# Shaping a minibinder for Trichuris superoxide dismutase

The target is the Cu-Zn superoxide dismutase of Trichuris: MPWIVLLLLLPIGSIQSRRDWSMGHRPQFGYGPRYAIARFDGNIKGVVIFSQDHRQPLNISGKLTGLPPGPHGFHVHEYGDFRDGCMSAGAHFDPYGYRHGSPTARERHAGDLGNIIAQADGTATIDMTDSILQLRGHHSIAGRALVIHEKEDDMGLGGDEESLKTGNAGGRIACAVIARASNINN

The starting design is a 69-residue minibinder: QDRRESYLDRLGSEIREYYELLLRMVIRAYRKAKNPDDYEDFYYYIQRLMQQFRRYRRDLFYEYAKQRQ

Predicted structure:
């Protein structure tokens, strides 16, 4: 019993100085990069990769196939919940209460990533950075949905009220959960 | 030879269609923009689209080059 009492008298500083709790040096913890992946497995296929170094813009890259040629609205929606298909994903992710805009507009939903453009072969190449979306903090997009729309997103420039809500992008033709990933190795 | 002609036809069509799309977007923005910040924001959006198209064209050329070997 005396050795238990001595253990309770150990200085807190000696425990803290052992560095046994170097959790802040793990990759995904503290300053390491964060990753997420949205996988599309239906008629529209491919992977969209999200990568973010600490305090840096989010990188978004990938290749999708099976799209009708032309522009398609490309947005993060609030919930990665597909119990009612893509509709249960909810509205565009908008933690700040803004109107719909372009990804480079000063006023936009956080989830407003503009359009992806499908070429004649149905391929859309994705290669962008975003200064608003995050993989960290309480506004992280991890666990939310990436949604591809039927029509062009008019960027809030349509001149009607629907333009300021959805960009007139129409129906949701594909959706995927934005899932946390340990790496982005291909 | 047929692969070369198919690539050139495809590239020409893709370039024309993409720049026609960009032109339509520019015209719409100029008609609807309400302040100088709208024009600046739209300029950066167009640059993003051009970057993605340049990457697509490089990938297309790479596919073509592989088929010639």
């Amino acid at each position: 019993m005396p050795w238990i009492v001595l253990l309770l008298l150990l200085p807190i500083g000696s425990i803290q100085s052992r560095r046994d709790w170097s959790m802040g040096h793990r990759p995904q913890f503290g300053y390491g990069p964060r990753y997420a992946i949205a996988r599309f497995d239906g008629n529209i296929k491919g992977v969209v990769i999200f990568s973010q170094d600490h305090r840096q813009p989010l990188n978004i890259s990938g290749k999708l196939t099976g799209l009708p040629p032309g522009p398609h609205g490309f947005h993060v929606h609030e919930y990665g919940d597909f119990r009612d298909g893509c509709m249960s994903a909810g509205a565009h992710f908008d933690p700040y209460g803004y109107r719909h805009g372009s990804p480079t507009a000063r006023e936009r939903h956080a989830g407003d990533l503009g359009n992806i453009i499908a070429q004649a072969d149905g391929t859309a190449t994705i290669d962008m950075t975003d200064s608003i979306l995050q993989l960290r903090g309480h506004h992280s997009i991890a666990g939310r949905a990436l949604v591809i729309h039927e029509k062009e997103d008019d960027m809030g420039l349509g001149g009607d009220e629907e333009s300021l809500k959805t960009g007139n992008a129409g129906g949701r033709i594909a959706c995927a959960v934005i899932a946390r990933a340990s790496n982005i190795n291909n | 030879q047929d692969r070369r002609e198919s690539y050139l036809d495809r590239l020409g069509s893709e370039i024309r269609e993409y720049y026609e799309l960009l032109l339509r977007m520019v015209i719409r923005a100029y008609r609807k923009a309400k302040n100088p910040d709208d024009y600046e924001d739209f300029y950066y959006y167009i640059q993003r689209l051009m970057q993605q198209f340049r990457r697509y064209r490089r990938d297309l050329f790479y596919e073509y080059a592989k088929q010639r070997q």

The binder lays two helices across a surface of strands and loops. The target's strands offer nonpolar side chains (Pro71, Ile117, Met128) alongside polar ones (Asn115, Gln119, Asp127). One target loop carries Pro103, Thr104 and the positively charged Arg106, while another mixes the acidic Glu152 and Asp154 with the hydrophobic Met155 and Leu157.

All structures and outcomes here are computed predictions, unverified by measurement. Each round makes substitutions in the current lead, the best binder so far, beginning with the starting design.

## Round 1: Ala29Leu/Arg48Trp

Ala29, in the binder's first helix, only grazes target Leu157. Arg48, in the second, rests against target Pro103 and Met128 and hydrogen-bonds to the backbone of target Thr129.

With Ala29Leu/Arg48Trp, predicted binding comes out weaker than for the current lead, so neither substitution is kept. The variant has no reliable placement on the target, leaving no new contacts to inspect. Both substitutions add hydrophobic bulk that may be hard to accommodate, but their effects cannot be separated.

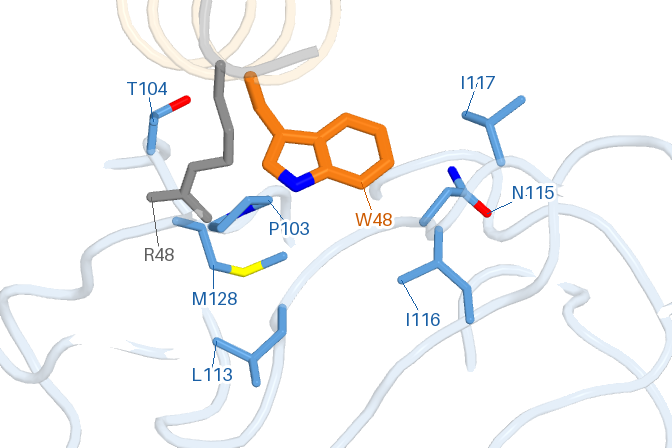
Arg48Trp laid onto the earlier pose, with the old side chain in gray, the new one in orange, and target residues including Pro103, Thr104 and Met128 in blue. The close-ups each come from a single predicted structure, whose polar contacts are dashed; the text counts only contacts that most of the models share.

## Round 2: Arg48Trp/Arg55Asn

Binder Arg48 again gives up its place beside target Pro103 and Met128 to tryptophan. Two turns along the helix, binder Arg55 lies against target Thr125 and Asp127, forming a salt bridge with the latter.

The verdict on Arg48Trp/Arg55Asn is a predicted loss, and the starting design stays. No dependable pose emerges. Asparagine is short and neutral, so a lost salt bridge is a plausible cause, although the tryptophan could also contribute.

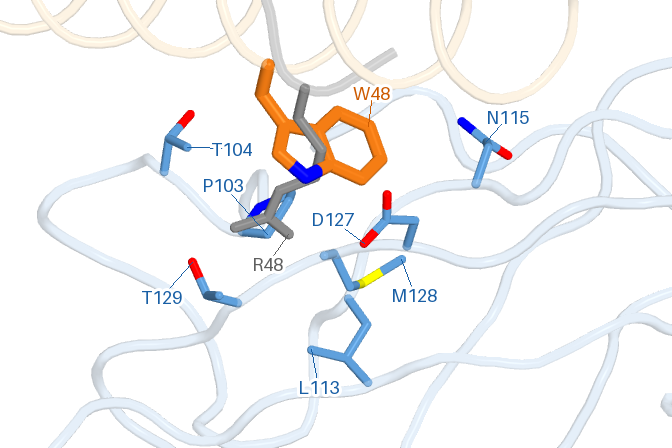
Arg48Trp overlaid on the earlier pose, near target Pro103, Asp127, Met128 and Thr129.

## Round 3: Leu21Thr/Asp59His

Leu21, in the binder's first helix, nestles against target Pro71 and Ile117. Asp59, in the second, has no steady partner on the target.

For the Leu21Thr/Asp59His variant, binding is expected to deteriorate, and the pair is dropped. Its docking is uncertain. The smaller, more polar threonine may cover the nonpolar patch less well in this design, but the histidine cannot be ruled out.

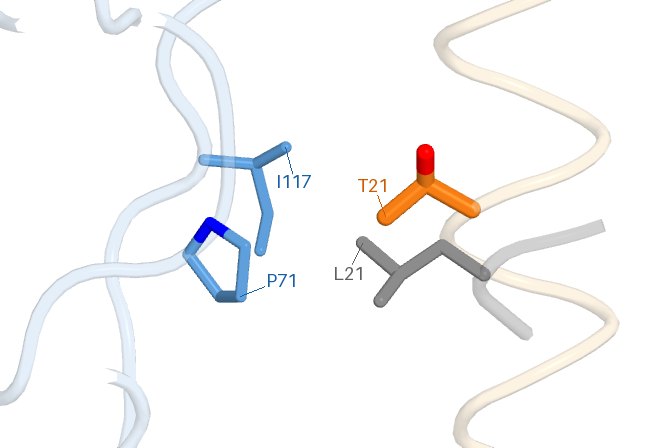
Leu21Thr overlaid on the earlier pose, beside target Pro71 and Ile117.

## Round 4: Ala33Met/Arg48Trp

Ala33 sits in the loop between the binder's helices and makes no lasting target contact. Binder Arg48 still touches target Pro103, Met128 and the Thr129 backbone.

With Ala33Met/Arg48Trp, computed binding comes out far stronger, and this variant becomes the current lead.

Binder Met33 reaches target Leu157. Binder Trp48 keeps the arginine's partners, including the backbone hydrogen bond, and adds target Thr104. The whole pose also shifts: binder Glu14 and Glu17 engage target Gln119, while binder Arg10, Tyr18 and Leu21 let go of target Asp121, Ile117 and Pro71, respectively.

Hydrophobic contacts with both target loops may settle the binder into this new position. Since tryptophan also appears in two unfavorable pairs, its value may depend on its company, and neither substitution can take sole credit.

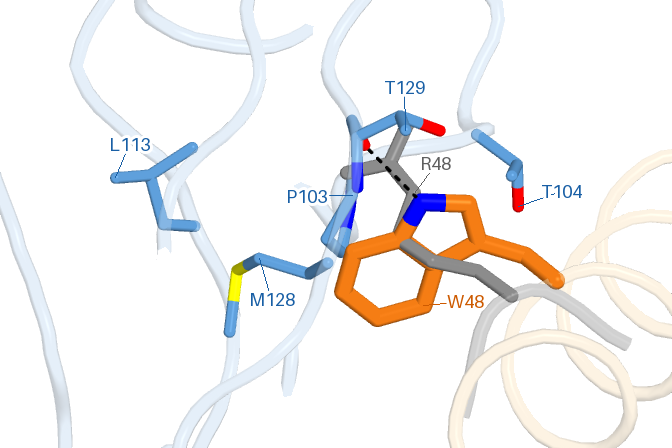
Arg48Trp among target Pro103, Thr104, Met128 and Thr129, with the old binder laid onto the new pose.

## Round 5: Ala29Leu

In the shifted pose, the methyl group of binder Ala29 just brushes target Met155 and Leu157.

The verdict on Ala29Leu is a predicted gain, and it joins the current lead. The leucine presses against target Asp154 and Met155. Elsewhere, binder Phe42 and Ile46 pick up target Ile4, and binder Tyr43 meets target Leu7.

The longer side chain probably fills space beside the target loop that alanine leaves open. Leu29 and Trp48 are also the binder's round 1 pair, now with only Met33 added, which suggests that the methionine helps them work together.

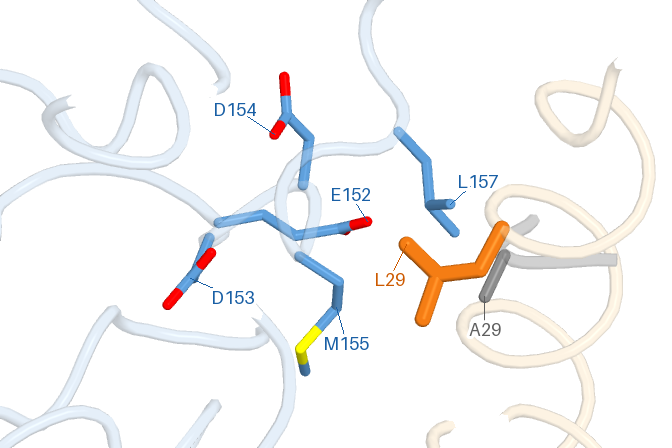
Ala29Leu beside target Asp154, Met155 and Leu157.

## Round 6: Glu14Ala/Glu17Ser

Both glutamates lie in the binder's first helix. Glu14 makes a backbone hydrogen bond to target Gln119. Glu17 leans on and hydrogen-bonds to that same glutamine, and also bonds to the backbone of target Ala120.

For the Glu14Ala/Glu17Ser variant, modelled binding deteriorates sharply, so both glutamates stay. There is no trustworthy pose. Serine is probably too short to reach the old partners, while alanine's share is unclear because a backbone bond could survive the swap.

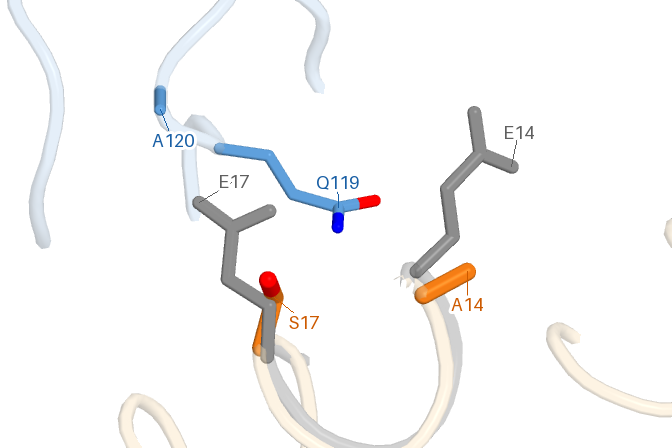
Glu14Ala/Glu17Ser overlaid on the earlier pose, next to target Gln119 and Ala120.

## Round 7: Arg55Asn

This substitution now comes alone. In the current lead, binder Arg55 lies along target Asp127 and pairs with its negative charge.

With Arg55Asn, predicted binding comes out far weaker than for the current lead, and arginine remains. The variant finds no convincing position. Asparagine has neither the reach nor the charge to replace the salt bridge, a likely explanation that also fits round 2.

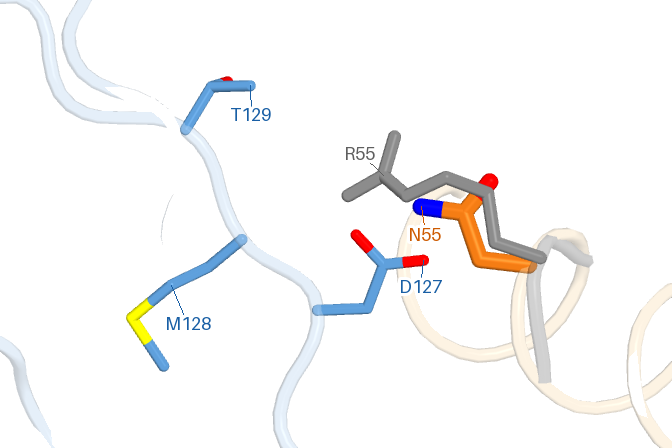
Arg55Asn overlaid on the earlier pose, near target Asp127, Met128 and Thr129.

## Round 8: Leu29Ala/Asp41Glu

Binder Leu29 contacts target Asp154 and Met155. Asp41, in the binder's second helix, grips the other target loop: it touches Ala105, makes backbone-mediated hydrogen bonds with Thr104 and Arg106, and forms a salt bridge with Arg106.

The verdict on Leu29Ala/Asp41Glu is a large predicted loss, with no reliable pose, and the pair is discarded. Restoring alanine undoes the gain of round 5. Glutamate keeps the charge, but its extra methylene may also disturb a closely fitted polar network.

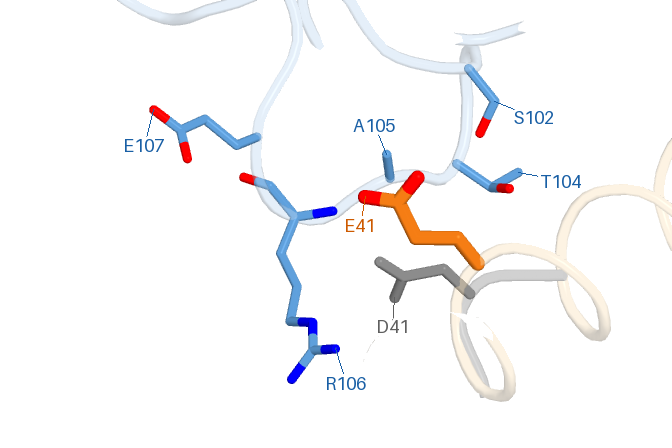
Asp41Glu overlaid on the earlier pose, by target Thr104, Ala105 and Arg106.

## Round 9: Arg28Asp/Arg54Tyr

Arg28, in the binder's first helix, forms a salt bridge with target Glu152. Arg54, in the second, rests on target Ile12.

For the Arg28Asp/Arg54Tyr variant, binding is expected to fall steeply, leaving the current lead unchanged. The complex cannot be placed with confidence. Aspartate facing target Glu152 would turn attraction into repulsion, though the tyrosine may carry a cost of its own.

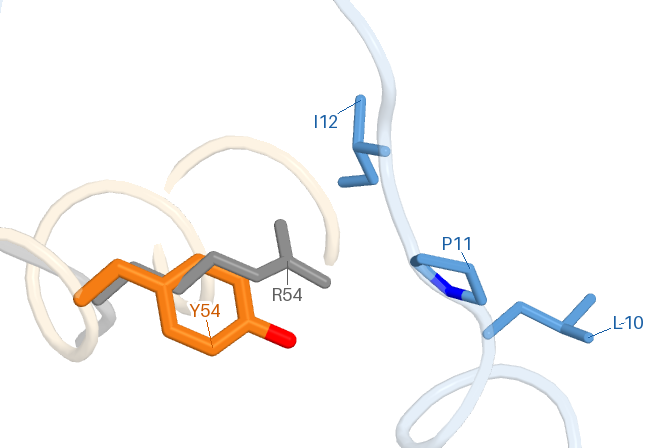
Arg54Tyr overlaid on the earlier pose, near target Leu10, Pro11 and Ile12.

## Round 10: Tyr43Trp/Arg55Asn

On the binder's second helix, Tyr43 touches target Leu7 and Arg55 holds its salt bridge to target Asp127.

With Tyr43Trp/Arg55Asn, computed binding comes out much weaker, and neither is adopted. No clear binding mode appears. Arg55Asn alone causes a large predicted loss, so the bigger ring evidently fails to rescue it, and its own effect remains unknown.

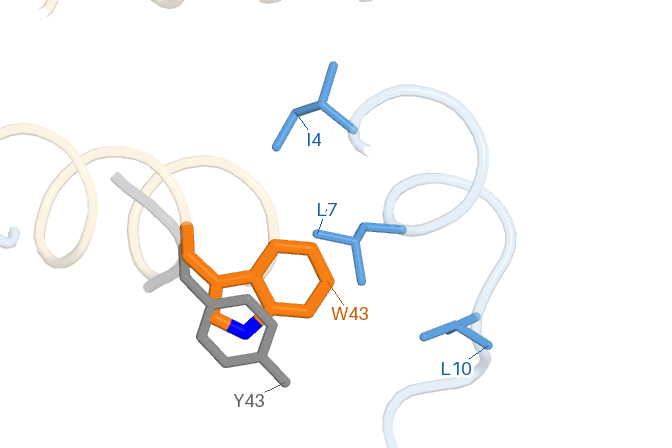
Tyr43Trp overlaid on the earlier pose, beside target Ile4, Leu7 and Leu10.

## Round 11: Arg28Gln/Asp59Ala

Binder Arg28 pairs with target Glu152, whereas binder Asp59 now sits close to a like charge, target Asp127.

The verdict on Arg28Gln/Asp59Ala is a large predicted loss, so the current lead stands. The pose is again unresolved. Removing the aspartate might ease repulsion, but neutral glutamine cannot make a salt bridge. Together with round 9, this points toward a need for positive charge at binder position 28, although neither round isolates it.

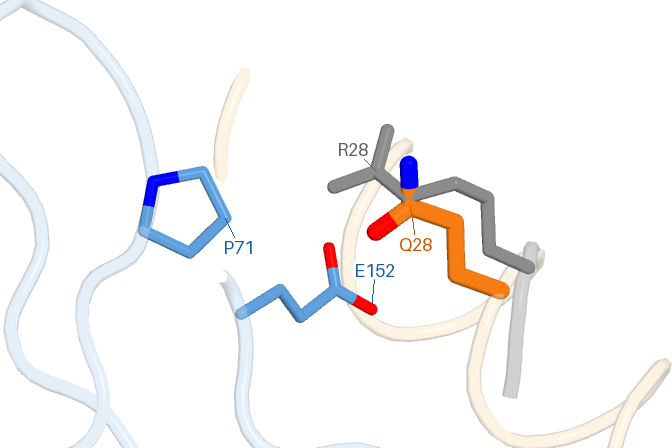
Arg28Gln overlaid on the earlier pose, near target Pro71 and Glu152.

## Round 12: Tyr56Phe

Tyr56, in the binder's second helix, lies against target Thr125 and hydrogen-bonds to target Gln119.

For the Tyr56Phe variant, predicted binding deteriorates greatly, and tyrosine is retained. Although there is no dependable structure to inspect, the chemical change is simple: phenylalanine keeps the ring and lacks only the hydroxyl. That group's hydrogen bond to target Gln119 is therefore likely to matter.

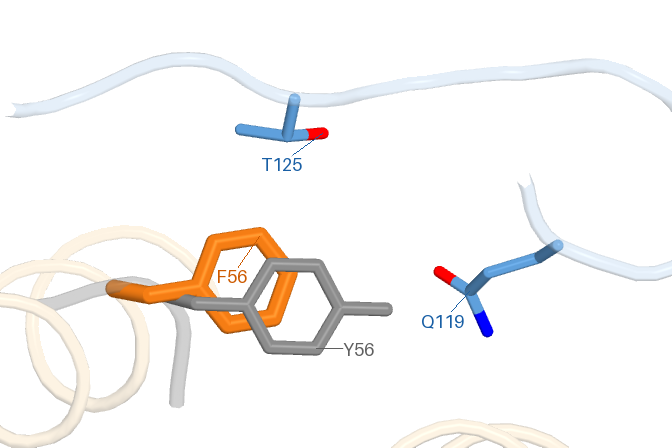
Tyr56Phe overlaid on the earlier pose, with target Gln119 and Thr125.

## Round 13: Glu14Pro/Gln51Met

Binder Glu14 has its backbone hydrogen bond to target Gln119. Gln51, in the binder's second helix, makes only glancing contact with target Ile12.

With Glu14Pro/Gln51Met, modelled binding comes out far weaker, and the pair is set aside. No firm pose results. Proline lacks a backbone amide hydrogen and tends to kink helices, so it may distort the stretch facing target Gln119. The methionine's effect cannot be told apart.

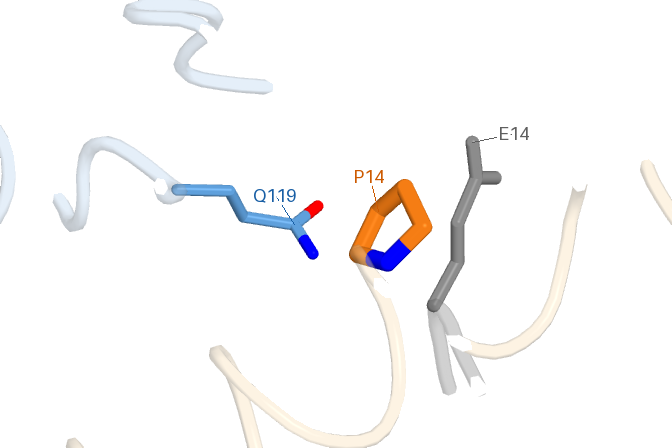
Glu14Pro overlaid on the earlier pose, beside target Gln119.

## Round 14: Ile46Val/Trp48Tyr

In the binder's second helix, Ile46 touches target Ile4 and Leu8. Binder Trp48 covers target Pro103, Thr104 and Met128 and hydrogen-bonds to the Thr129 backbone.

The verdict on Ile46Val/Trp48Tyr is a predicted gain, and both enter the current lead. The valine keeps only target Leu8, and the tyrosine only target Pro103 and Thr104. Binder Tyr43 also loses target Leu7.

These thinner contacts do not explain the improvement. They do suggest that the bond to target Thr129 is dispensable.

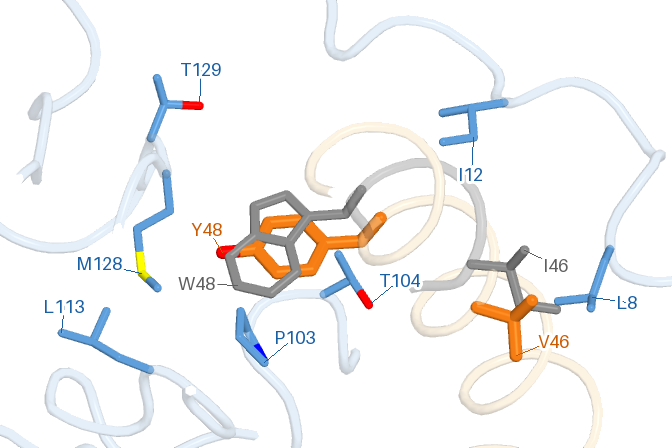
Ile46Val/Trp48Tyr with target Leu8, Pro103, Thr104 and Met128.

## Round 15: Leu21Thr/Tyr48Trp

Binder Leu21 now lies against target Ile117 and Gln119, and binder Tyr48 against target Pro103 and Thr104.

For the Leu21Thr/Tyr48Trp variant, binding is predicted to improve, and both are carried forward. The threonine keeps contact with target Ile117, while the tryptophan regains target Met128. Binder Leu29 reaches target Leu157 and binder Lys32 forms a salt bridge with target Asp154, although binder Glu17 loses its hydrogen bond to target Gln119.

The broader ring and the added loop contacts may account for the gain, but neither substitution is isolated. The contrast with round 3 could reflect a different companion substitution or the shifted pose, in which binder Leu21 has already left target Pro71.

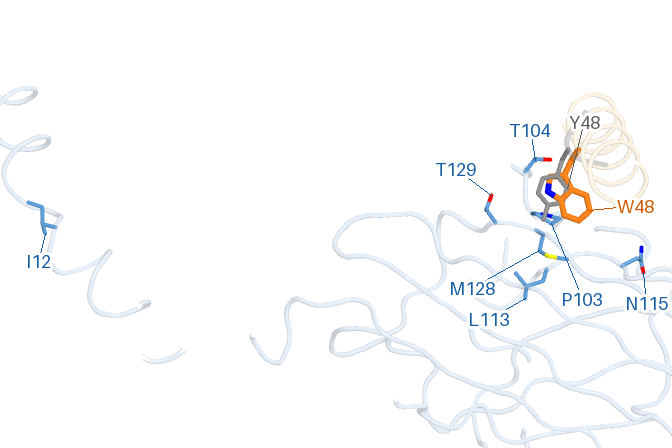
Tyr48Trp among target Pro103, Thr104, Leu113 and Met128.

## The final design

The best design overall is the one from round 15: QDRRESYLDRLGSEIREYYETLLRMVIRLYRKMKNPDDYEDFYYYVQWLMQQFRRYRRDLFYEYAKQRQ

It carries Leu21Thr/Ala29Leu/Ala33Met/Ile46Val/Arg48Trp. Its interface is confidently modelled, and its predicted binding is far stronger than that of the starting design.

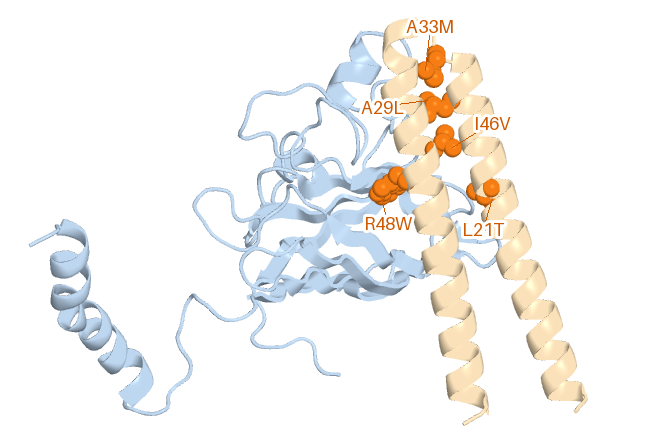
The whole final complex, with the target in pale blue, the binder in pale orange, and side chains that differ from the start as orange spheres.

## What this target wants

The predictions favor hydrophobic contact with both target loops. An aromatic ring at binder position 48 suits target Pro103 and Thr104, with tryptophan also reaching Met128. Leucine at binder position 29 suits the loop around target Leu157. These choices succeed in designs that also carry Met33, even though the methionine has no steady target contact in the final complex. Smaller side chains at binder positions 21 and 46 are accommodated in that setting.

They also favor keeping the polar anchors. The clearest cases, each tested alone, are binder Arg55 opposite target Asp127 and the hydroxyl of binder Tyr56 at target Gln119. Paired substitutions give more tentative support to binder Arg28 facing target Glu152, binder Asp41 at target Arg106, and binder Glu17 reaching target Gln119 and Ala120. Binder Tyr45 hydrogen-bonds to target Asn115 in both the starting and final designs, but is never varied.

The changes to avoid, on this computed evidence, are neutralizing or reversing those charges, altering the reach of the polar anchors, removing the hydroxyl at binder position 56, and putting proline in the first helix.